The target is the ribonuclease P protein component from Rippkaea orientalis.

Target sequence: MGLPKLNRLKSPREFQAVYQRGQRYQSDRLVLRVLWITDKTSNPAPTQFGIAISQKVSKKAVVRNRLKRQIKGAIRVLLPFIAPGAKIVISVRGNVSECQYEHFLRELKKLLIKAKIIYGHTREYFL

Starting nanobody, numbered sequentially rather than by an antibody scheme: EVQLVESGGGLVQAGGSLRLSCVASGINIEGNSVAWYRQPPGNERDWVATIYESMIAYADSVKGRFTVSRDNAKNTLYLQMNSLEPEDTATYYCWDYGHNIWGQGTLVTVSS

The two are predicted to dock like this:
């Protein structure tokens, strides 16, 4: 099952905006780019995620799709604690060929806390 | 129609207390992540507290003074605010993550 529709980046223009203006955070295996959409006069929109896995990571679509599913699974677990108002692109770096879901969840949680997308007191929710 | 309606805001002296309510209709808040946010005049909307299932989290600035609770039978989220300070002055909003629904807000003014 994929991410809820409200939480999906959908257009190439949205991805490009995040690449151009987003703050970059990285771990051993993940790169997050976070673009905050601020408008004090309206309610913040749901935070939206996009997952971009380059063919340089793997030329095999089955591998790239597996990595996307694992990262989506990690996002879904974290969604109840994710602040609204951002657009986020997640990509991979380093050697991810033997990474498991738990590696992605741990690193993603750390990066989202650092980017203030997840509140610092929510870490116990993941245990 | 899906709605969240906050109430209980008002003017209160520093050191005082208020209890805010957020009544949901058209959705069931049981089992969802629901939260209180606040927006001080001229500032960004800040997170206050979240309740998800049995887990509750608070912003550092309100921990020990504010208590969130939920009455599932009344489909209502509460925020008990004690030991209020002028810095707590803001419009308070409830938010249901699962449906991405915000209330209209209720204004809390804390005078010294």
């Amino acid at each position: 099952m994929g991410l809820p529709k409200l939480n999906r980046l959908k257009s190439p223009r949205e991805f490009q905006a995040v690449y151009q203006r987003g703050q970059r955070y990285q771990s051993d295996r993940l790169v997050l780019r976070v673009l905050w959409i601020t408008d004090k006069t309206s309610n913040p929109a749901p935070t939206q995620f996009g997952i971009a896995i380059s063919q340089k990571v793997s030329k095999k679509a089955v591998v790239r799709n597996r990595l996307k599913r694992q990262i989506k699974g990690a996002i879904r677990v974290l969604l109840p604690f994710i602040a609204p108002g951002a657009k986020i692109v997640i990509s991979v770096r380093g050697n991810v060929s033997e990474c498991q879901y738990e590696h992605f969840l741990r690193e993603l949680k750390k990066l989202l806390i650092k980017a203030k997308i997840i509140y610092g007191h929510t870490r116990e929710y993941f245990l | 129609e899906v709605q969240l309606v906050e109430s209980g805001g008002g003017l209160v002296q520093a050191g005082g207390s208020l209890r805010l309510s957020c009544v949901a209709s058209g959705i069931n808040i049981e089992g969802n992540s629901v939260a209180w946010y606040r927006q001080p005049p001229g500032n960004e909307r800040d997170w206050v507290a979240t309740i998800y299932e049995s887990m509750i989290a608070y912003a550092d600035s309100v921990k020990g003074r504010f208590t969130v609770s939920r009455d599932n039978a009344k489909n209502t989220l509460y925020l008990q605010m004690n030991s209020l300070e002028p810095e707590d002055t803001a419009t308070y909003y409830c938010w249901d993550y699962g449906h991405n629904i915000w209330g209209q807000g209720t204004l809390v003014t804390v005078s010294s």

Nothing here is measured in the lab; the structures and the effects on binding are all computed predictions.

The first step makes V34->L + I56->L + G98->N in the binder, one mutation in each CDR. Predicted affinity rises, and this becomes the working design. Positions 34 and 98 have no lasting contact with the target before or after. I56 makes a backbone hydrogen bond to target Y125, whereas the leucine only grazes that residue, so the contacts don't explain the gain.

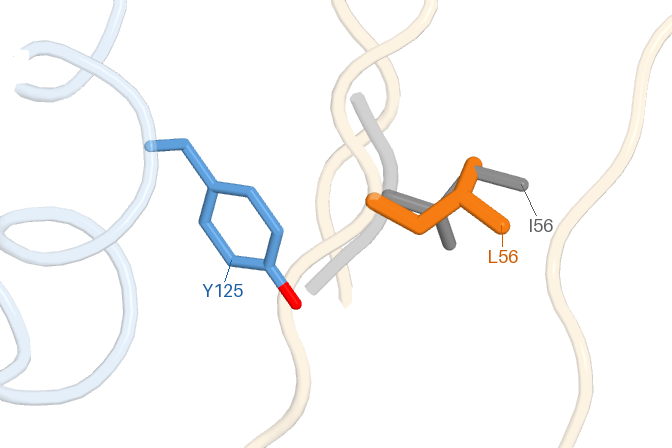
I56->L beside target Y125, with the old side chain in gray, the new one in orange and the target in blue. Only one of the repeated predictions is pictured each time, with dashes for its possible hydrogen bonds; some don't hold up in repeat predictions, and the text doesn't count them.

Next comes S33->R + L56->F, and predicted affinity falls sharply. In the working design, S33 of CDR1 rests against target P80 and hydrogen-bonds to its backbone, while L56 of CDR2 is peripheral. The variant cannot be placed reliably on the target. Arginine may be too long for the serine's spot, though the two mutations aren't separated here.

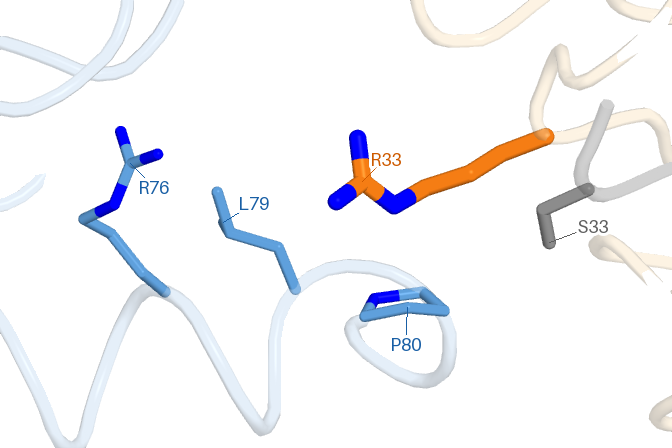
S33->R with target R76, L79 and P80.

With E53->K + A57->L, both in CDR2, predicted affinity rises, and the pair is carried forward. Position 53 reverses its charge without engaging the target in either form. A57 touches target T122, and the longer leucine instead reaches target F81 and Y125. Covering two aromatic rings with a hydrophobic side chain is a plausible source of the gain, but a longer-range effect of the lysine can't be excluded.

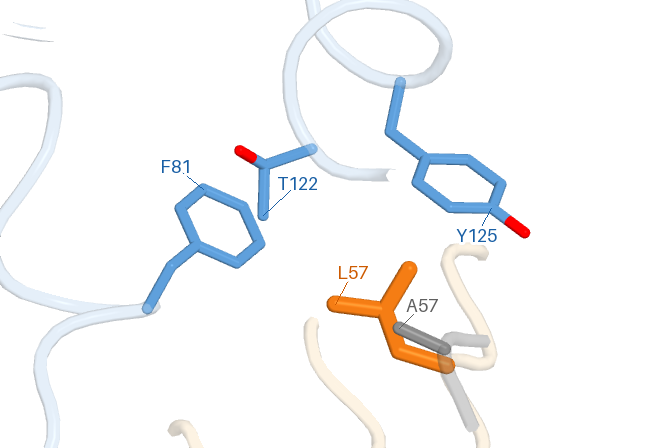
A57->L among target F81, T122 and Y125.

S33->P, made alone, brings a large fall in predicted affinity. Proline still sits against target P80, but it has no hydrogen to donate, and the bond to the target's backbone is gone. Binder Y97 also trades its contact with target L79 for one with F81. The likely reading is that packing at 33 is not enough to replace the serine.

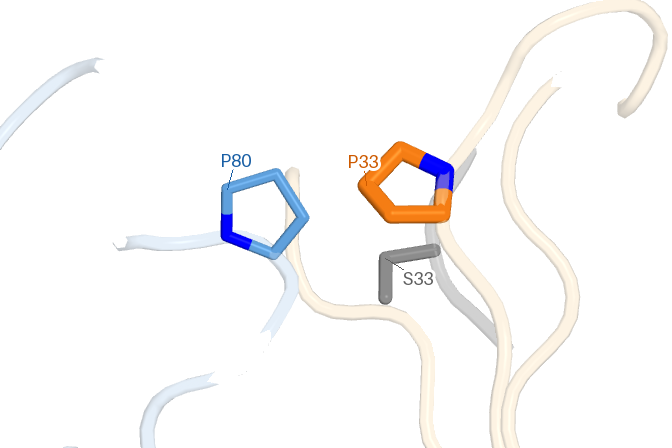
S33->P next to target P80.

The following step introduces three phenylalanines, S33->F + Y52->F + L56->F. Predicted affinity falls steeply. Binder Y52, in CDR2, normally lies against target P80 and F81, and phenylalanine would preserve its ring, whereas at 33 it swaps a small hydrogen-bonding group for a bulky nonpolar one. That makes 33 the natural suspect, but there is no trustworthy model of the complex to check it against.

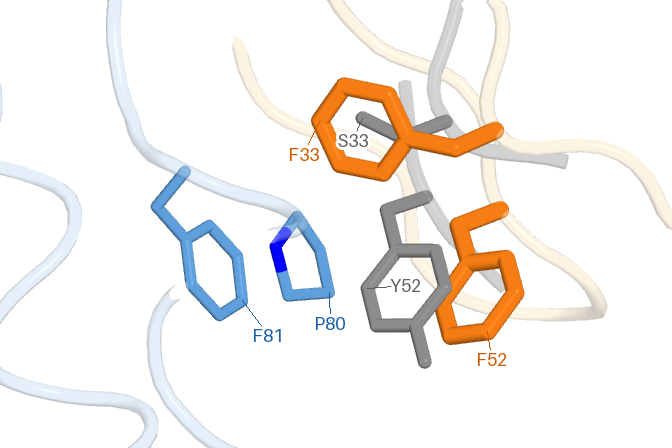
S33->F and Y52->F with target P80 and F81.

For Y58->R + W95->M + Y97->W, predicted affinity falls. In CDR3, W95 packs against target P84, and methionine gives up that contact. In CDR2, arginine loses the light touch that Y58 has on target H121. The new W97 keeps the tyrosine's packing on target L79 and P80 and even adds a hydrogen bond to the L79 backbone. Aromatic rings pair well with proline, so the loss at 95 may outweigh anything gained at 97.

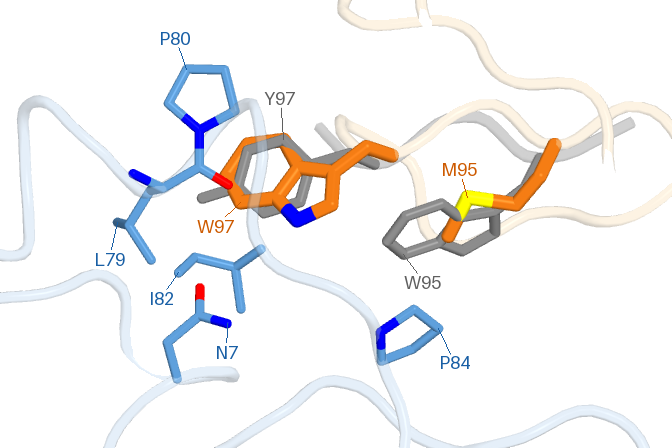
Y97->W and W95->M near target L79, P80, I82 and P84.

Predicted affinity also falls with Y52->W + L57->I in CDR2. Tryptophan covers the same target residues as the tyrosine, P80 and F81, so its extra size finds no new partner. Isoleucine holds on to target F81 but no longer reaches Y125. Branching closer to the backbone may make it a poorer fit than leucine, although either mutation could be responsible.

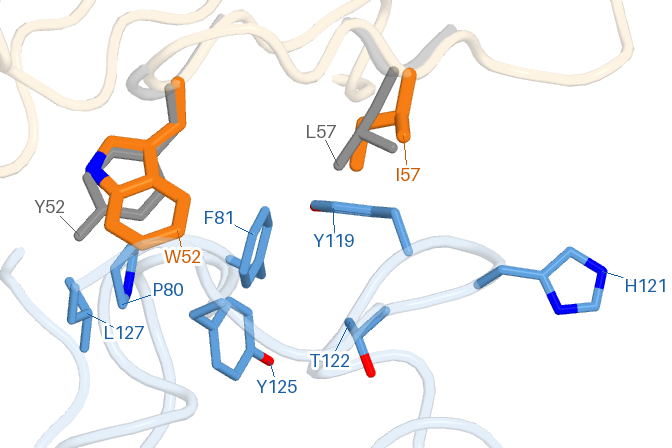
L57->I and Y52->W with target residues including P80, F81 and Y125.

S33->D is then tried on its own, and predicted affinity falls a long way. No dependable binding mode emerges. The serine's partner is the backbone of target P80, which offers only a carbonyl oxygen for hydrogen bonding. A charged aspartate cannot donate to that oxygen and would probably be repelled by it.

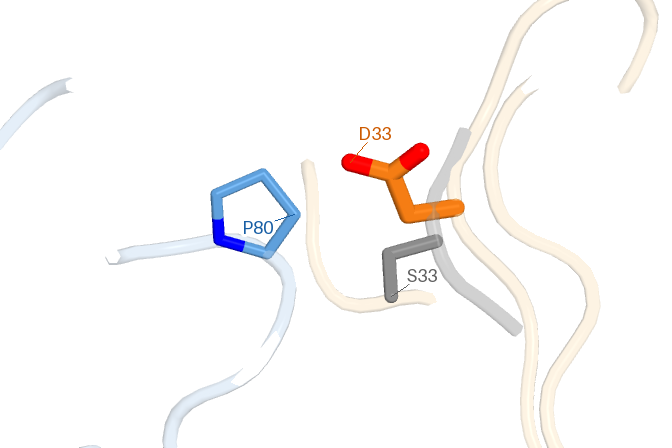
S33->D beside target P80.

The combination S33->K + Y52->S + Y97->W lowers predicted affinity greatly. Lysine, which is a donor, retains both the packing and the backbone hydrogen bond at target P80, and W97 still lies on target L79 and P80. The visible damage is in CDR2, where S52 has none of the tyrosine's contacts and binder L57 comes off target F81. This suggests that the ring at 52 helps hold the hydrophobic patch together, though lysine may carry a cost of its own.

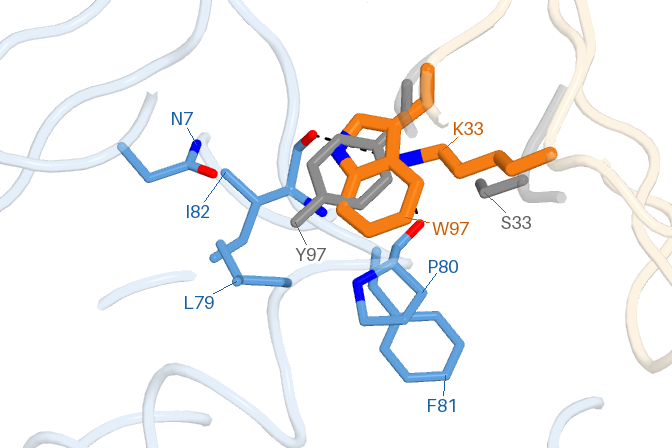
Y97->W and S33->K around target L79, P80 and F81.

After M55->F + Y97->D, predicted affinity is far below that of the working design. There, M55 of CDR2 leans on target F81 and Y125, and Y97 covers target L79 and P80. The variant's placement is too uncertain to read contacts from. A charge against that largely nonpolar stretch could be costly, as could a rigid ring in place of the pliable methionine.

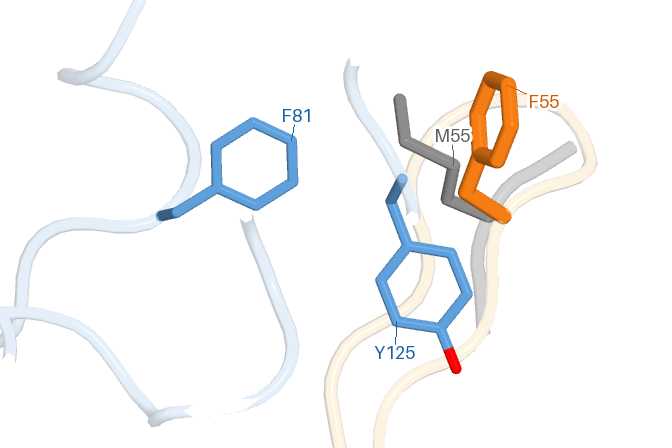
M55->F with target F81 and Y125, the variant superimposed on the earlier design's pose.

L57->W + W95->M + Y97->A sends predicted affinity sharply down. Three packing sites change at once: binder 57 on target F81 and Y125, 95 on target P84, and 97 on target L79 and P80. The prediction no longer settles on a convincing complex. Crowding at the first site and lost surface at the other two are reasonable guesses, but their shares can't be assigned.

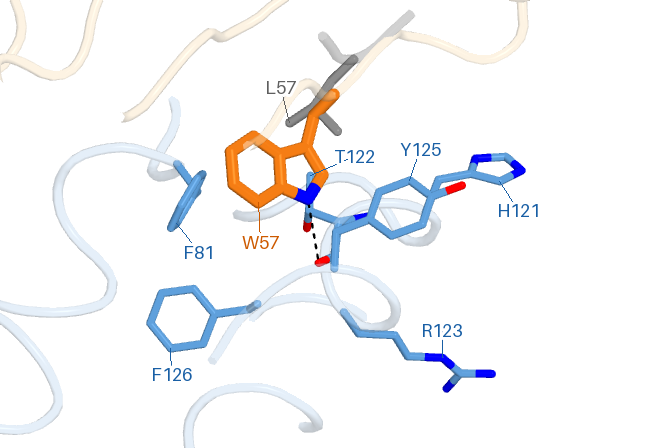
L57->W amid target F81, H121, T122 and Y125.

The next step is S33->T + Y52->N + Y97->A, and predicted affinity falls heavily. All three original side chains converge on target P80. Afterwards T33 and N52 merely brush it, and A97 has no stable contact. The binder shifts on the target, and its M55 leaves target Y125. Threonine doesn't reproduce the serine's hydrogen bond despite having a hydroxyl, though that may reflect the changes around it.

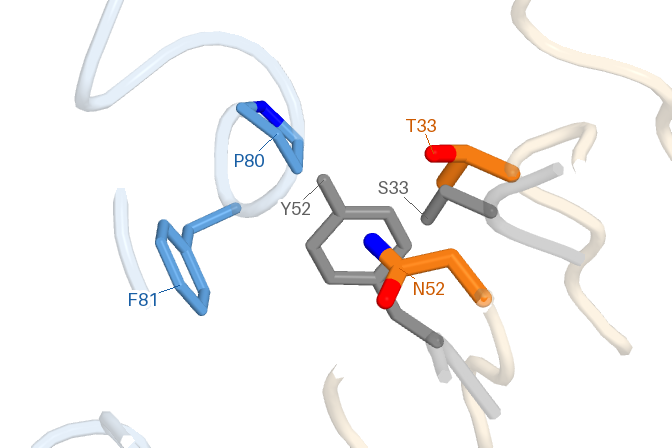
Y52->N and S33->T with target P80 and F81.

Pairing S33->D + L56->S gives a large fall in predicted affinity. As with the aspartate alone, the binder finds no well-defined position. Removing the donor to target P80 is probably explanation enough, and a small polar residue at 56, where leucine only skims target Y125, doesn't compensate.

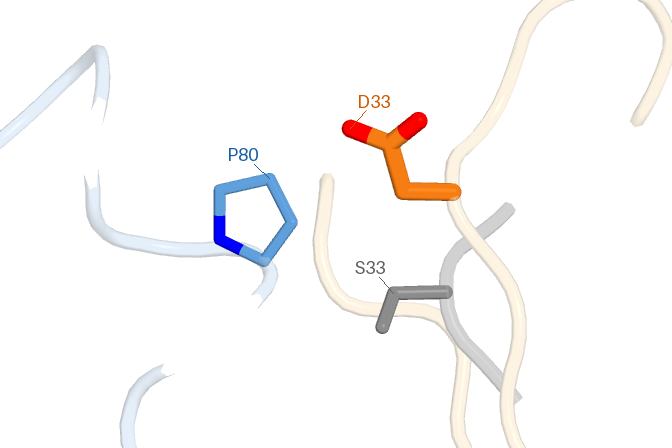
The S33->D mutation and target P80.

With the single CDR3 mutation Y97->N, predicted affinity rises, and N97 joins the working design. Where tyrosine packs against target L79 and P80, asparagine hydrogen-bonds to the backbone of both. The target passes from helix into loop here, the sort of place where backbone carbonyls are left free, and a short neutral amide seems well suited to them. Further off, binder W47 gains packing on target H121 and binder Y58 gains a backbone hydrogen bond to it, so some of the benefit may come from the whole binder seating better.

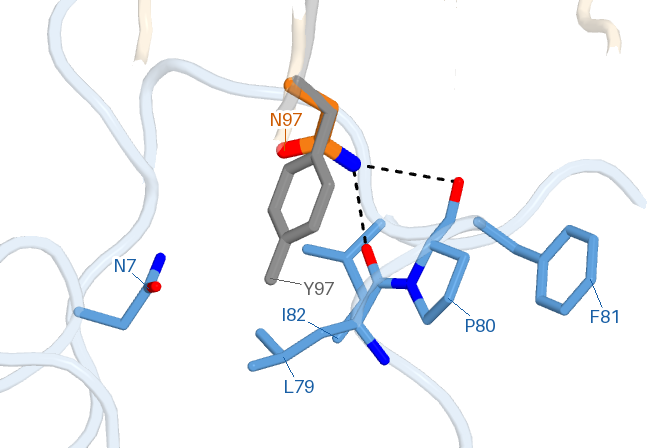
Y97->N with target L79, P80 and their neighbors.

W95->K follows, also in CDR3, and predicted affinity falls sharply. The tryptophan offers target P84 a broad, flat face, which a flexible, charged lysine cannot supply, and the variant has no credible docked arrangement. Because this mutation stands alone, the loss belongs to position 95, whether it comes from the missing ring, the added charge or both.

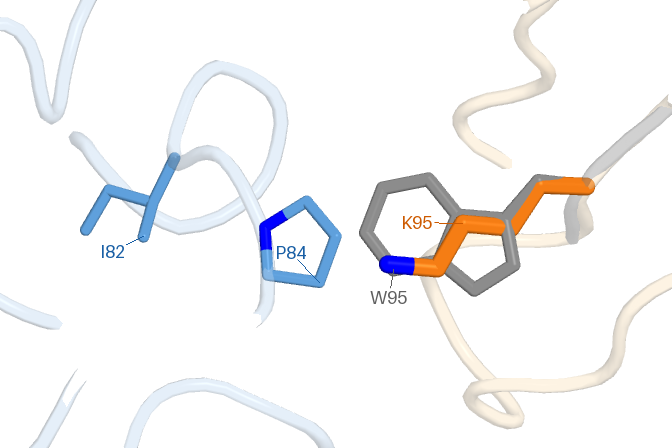
W95->K with target I82 and P84, the variant overlaid on the earlier design's pose.

Y52->R + L57->W produces a steep fall in predicted affinity. By now binder L57 touches target F81, H121, T122 and Y125, and tryptophan keeps only F81. Arginine at 52 stays on target P80 but loses F81. Binder M55 also leaves target F81, and binder W47 and Y58 lose their hold on target H121. New contacts from framework R45 and W102 to target P44 don't make up for this. The pair appears to disturb the fit of CDR2 as a whole.

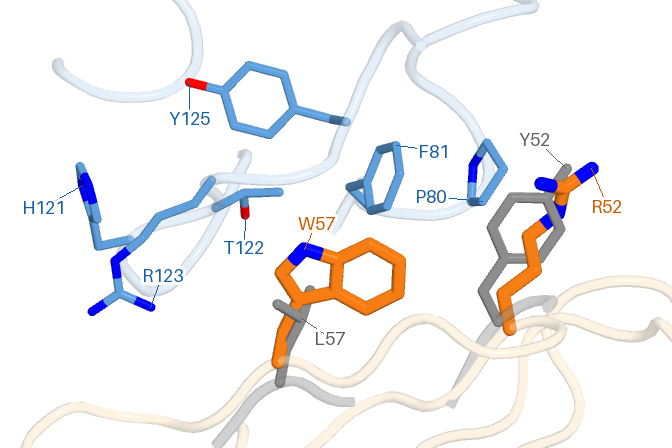
L57->W and Y52->R with target P80, F81, H121, T122 and Y125.

With S33->D + L56->D, predicted affinity falls far below the working design's. The model can't position this variant with any certainty. Aspartate again removes the serine's donor to target P80, and since that mutation is so damaging alone, we learn little about the second charge near target Y125.

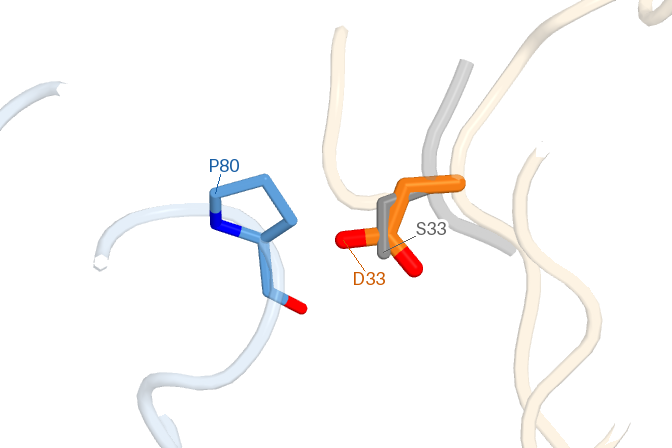
S33->D shown against target P80.

The best design of the run is therefore the one carrying V34->L + E53->K + I56->L + A57->L + Y97->N + G98->N. Its predicted affinity is far above the starting nanobody's, and its interface is modelled with confidence.

Final sequence: EVQLVESGGGLVQAGGSLRLSCVASGINIEGNSLAWYRQPPGNERDWVATIYKSMLLYADSVKGRFTVSRDNAKNTLYLQMNSLEPEDTATYYCWDNNHNIWGQGTLVTVSS

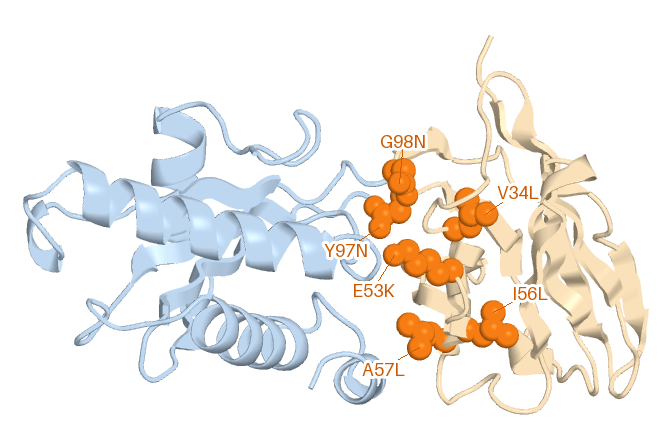
The whole final complex, with the target in pale blue, the binder in pale orange and the side chains that differ from the start as orange spheres.

What the predictions favor against this target is a binder that meets the backbone at target L79 and P80 with small, neutral hydrogen-bond donors: serine at binder 33 and asparagine at 97. Single mutations support both choices. The target's nearby rings call for nonpolar cover, with binder W95 on target P84 and binder Y52 on target P80 and F81. Binder M55 and L57, both medium-sized and hydrophobic, span from target F81 to Y125. The case for W95 is direct, while the preferences at 52, 55 and 57 are inferred from combined mutations.

The framework completes the modelled interface, although no step tests it. Binder Y37 and W102 join in around target P84, binder W47 lies on target Y119 and H121, and binder Q39, G42, R45 and W102 hydrogen-bond to the target loop from K40 to P44. The mutations kept at binder 34, 53, 56 and 98 show little or no contact, and their individual worth is unknown.

The predictions argue most clearly against proline or aspartate at binder 33 and lysine at 95. Less directly, they discourage any other replacement of S33, Y52 or W95, a negative charge at 97, and tryptophan or isoleucine at 57. A larger side chain is no guarantee of a better fit here: at 97, a small amide that pairs with the target's backbone is predicted to bind better than an aromatic ring lying over it.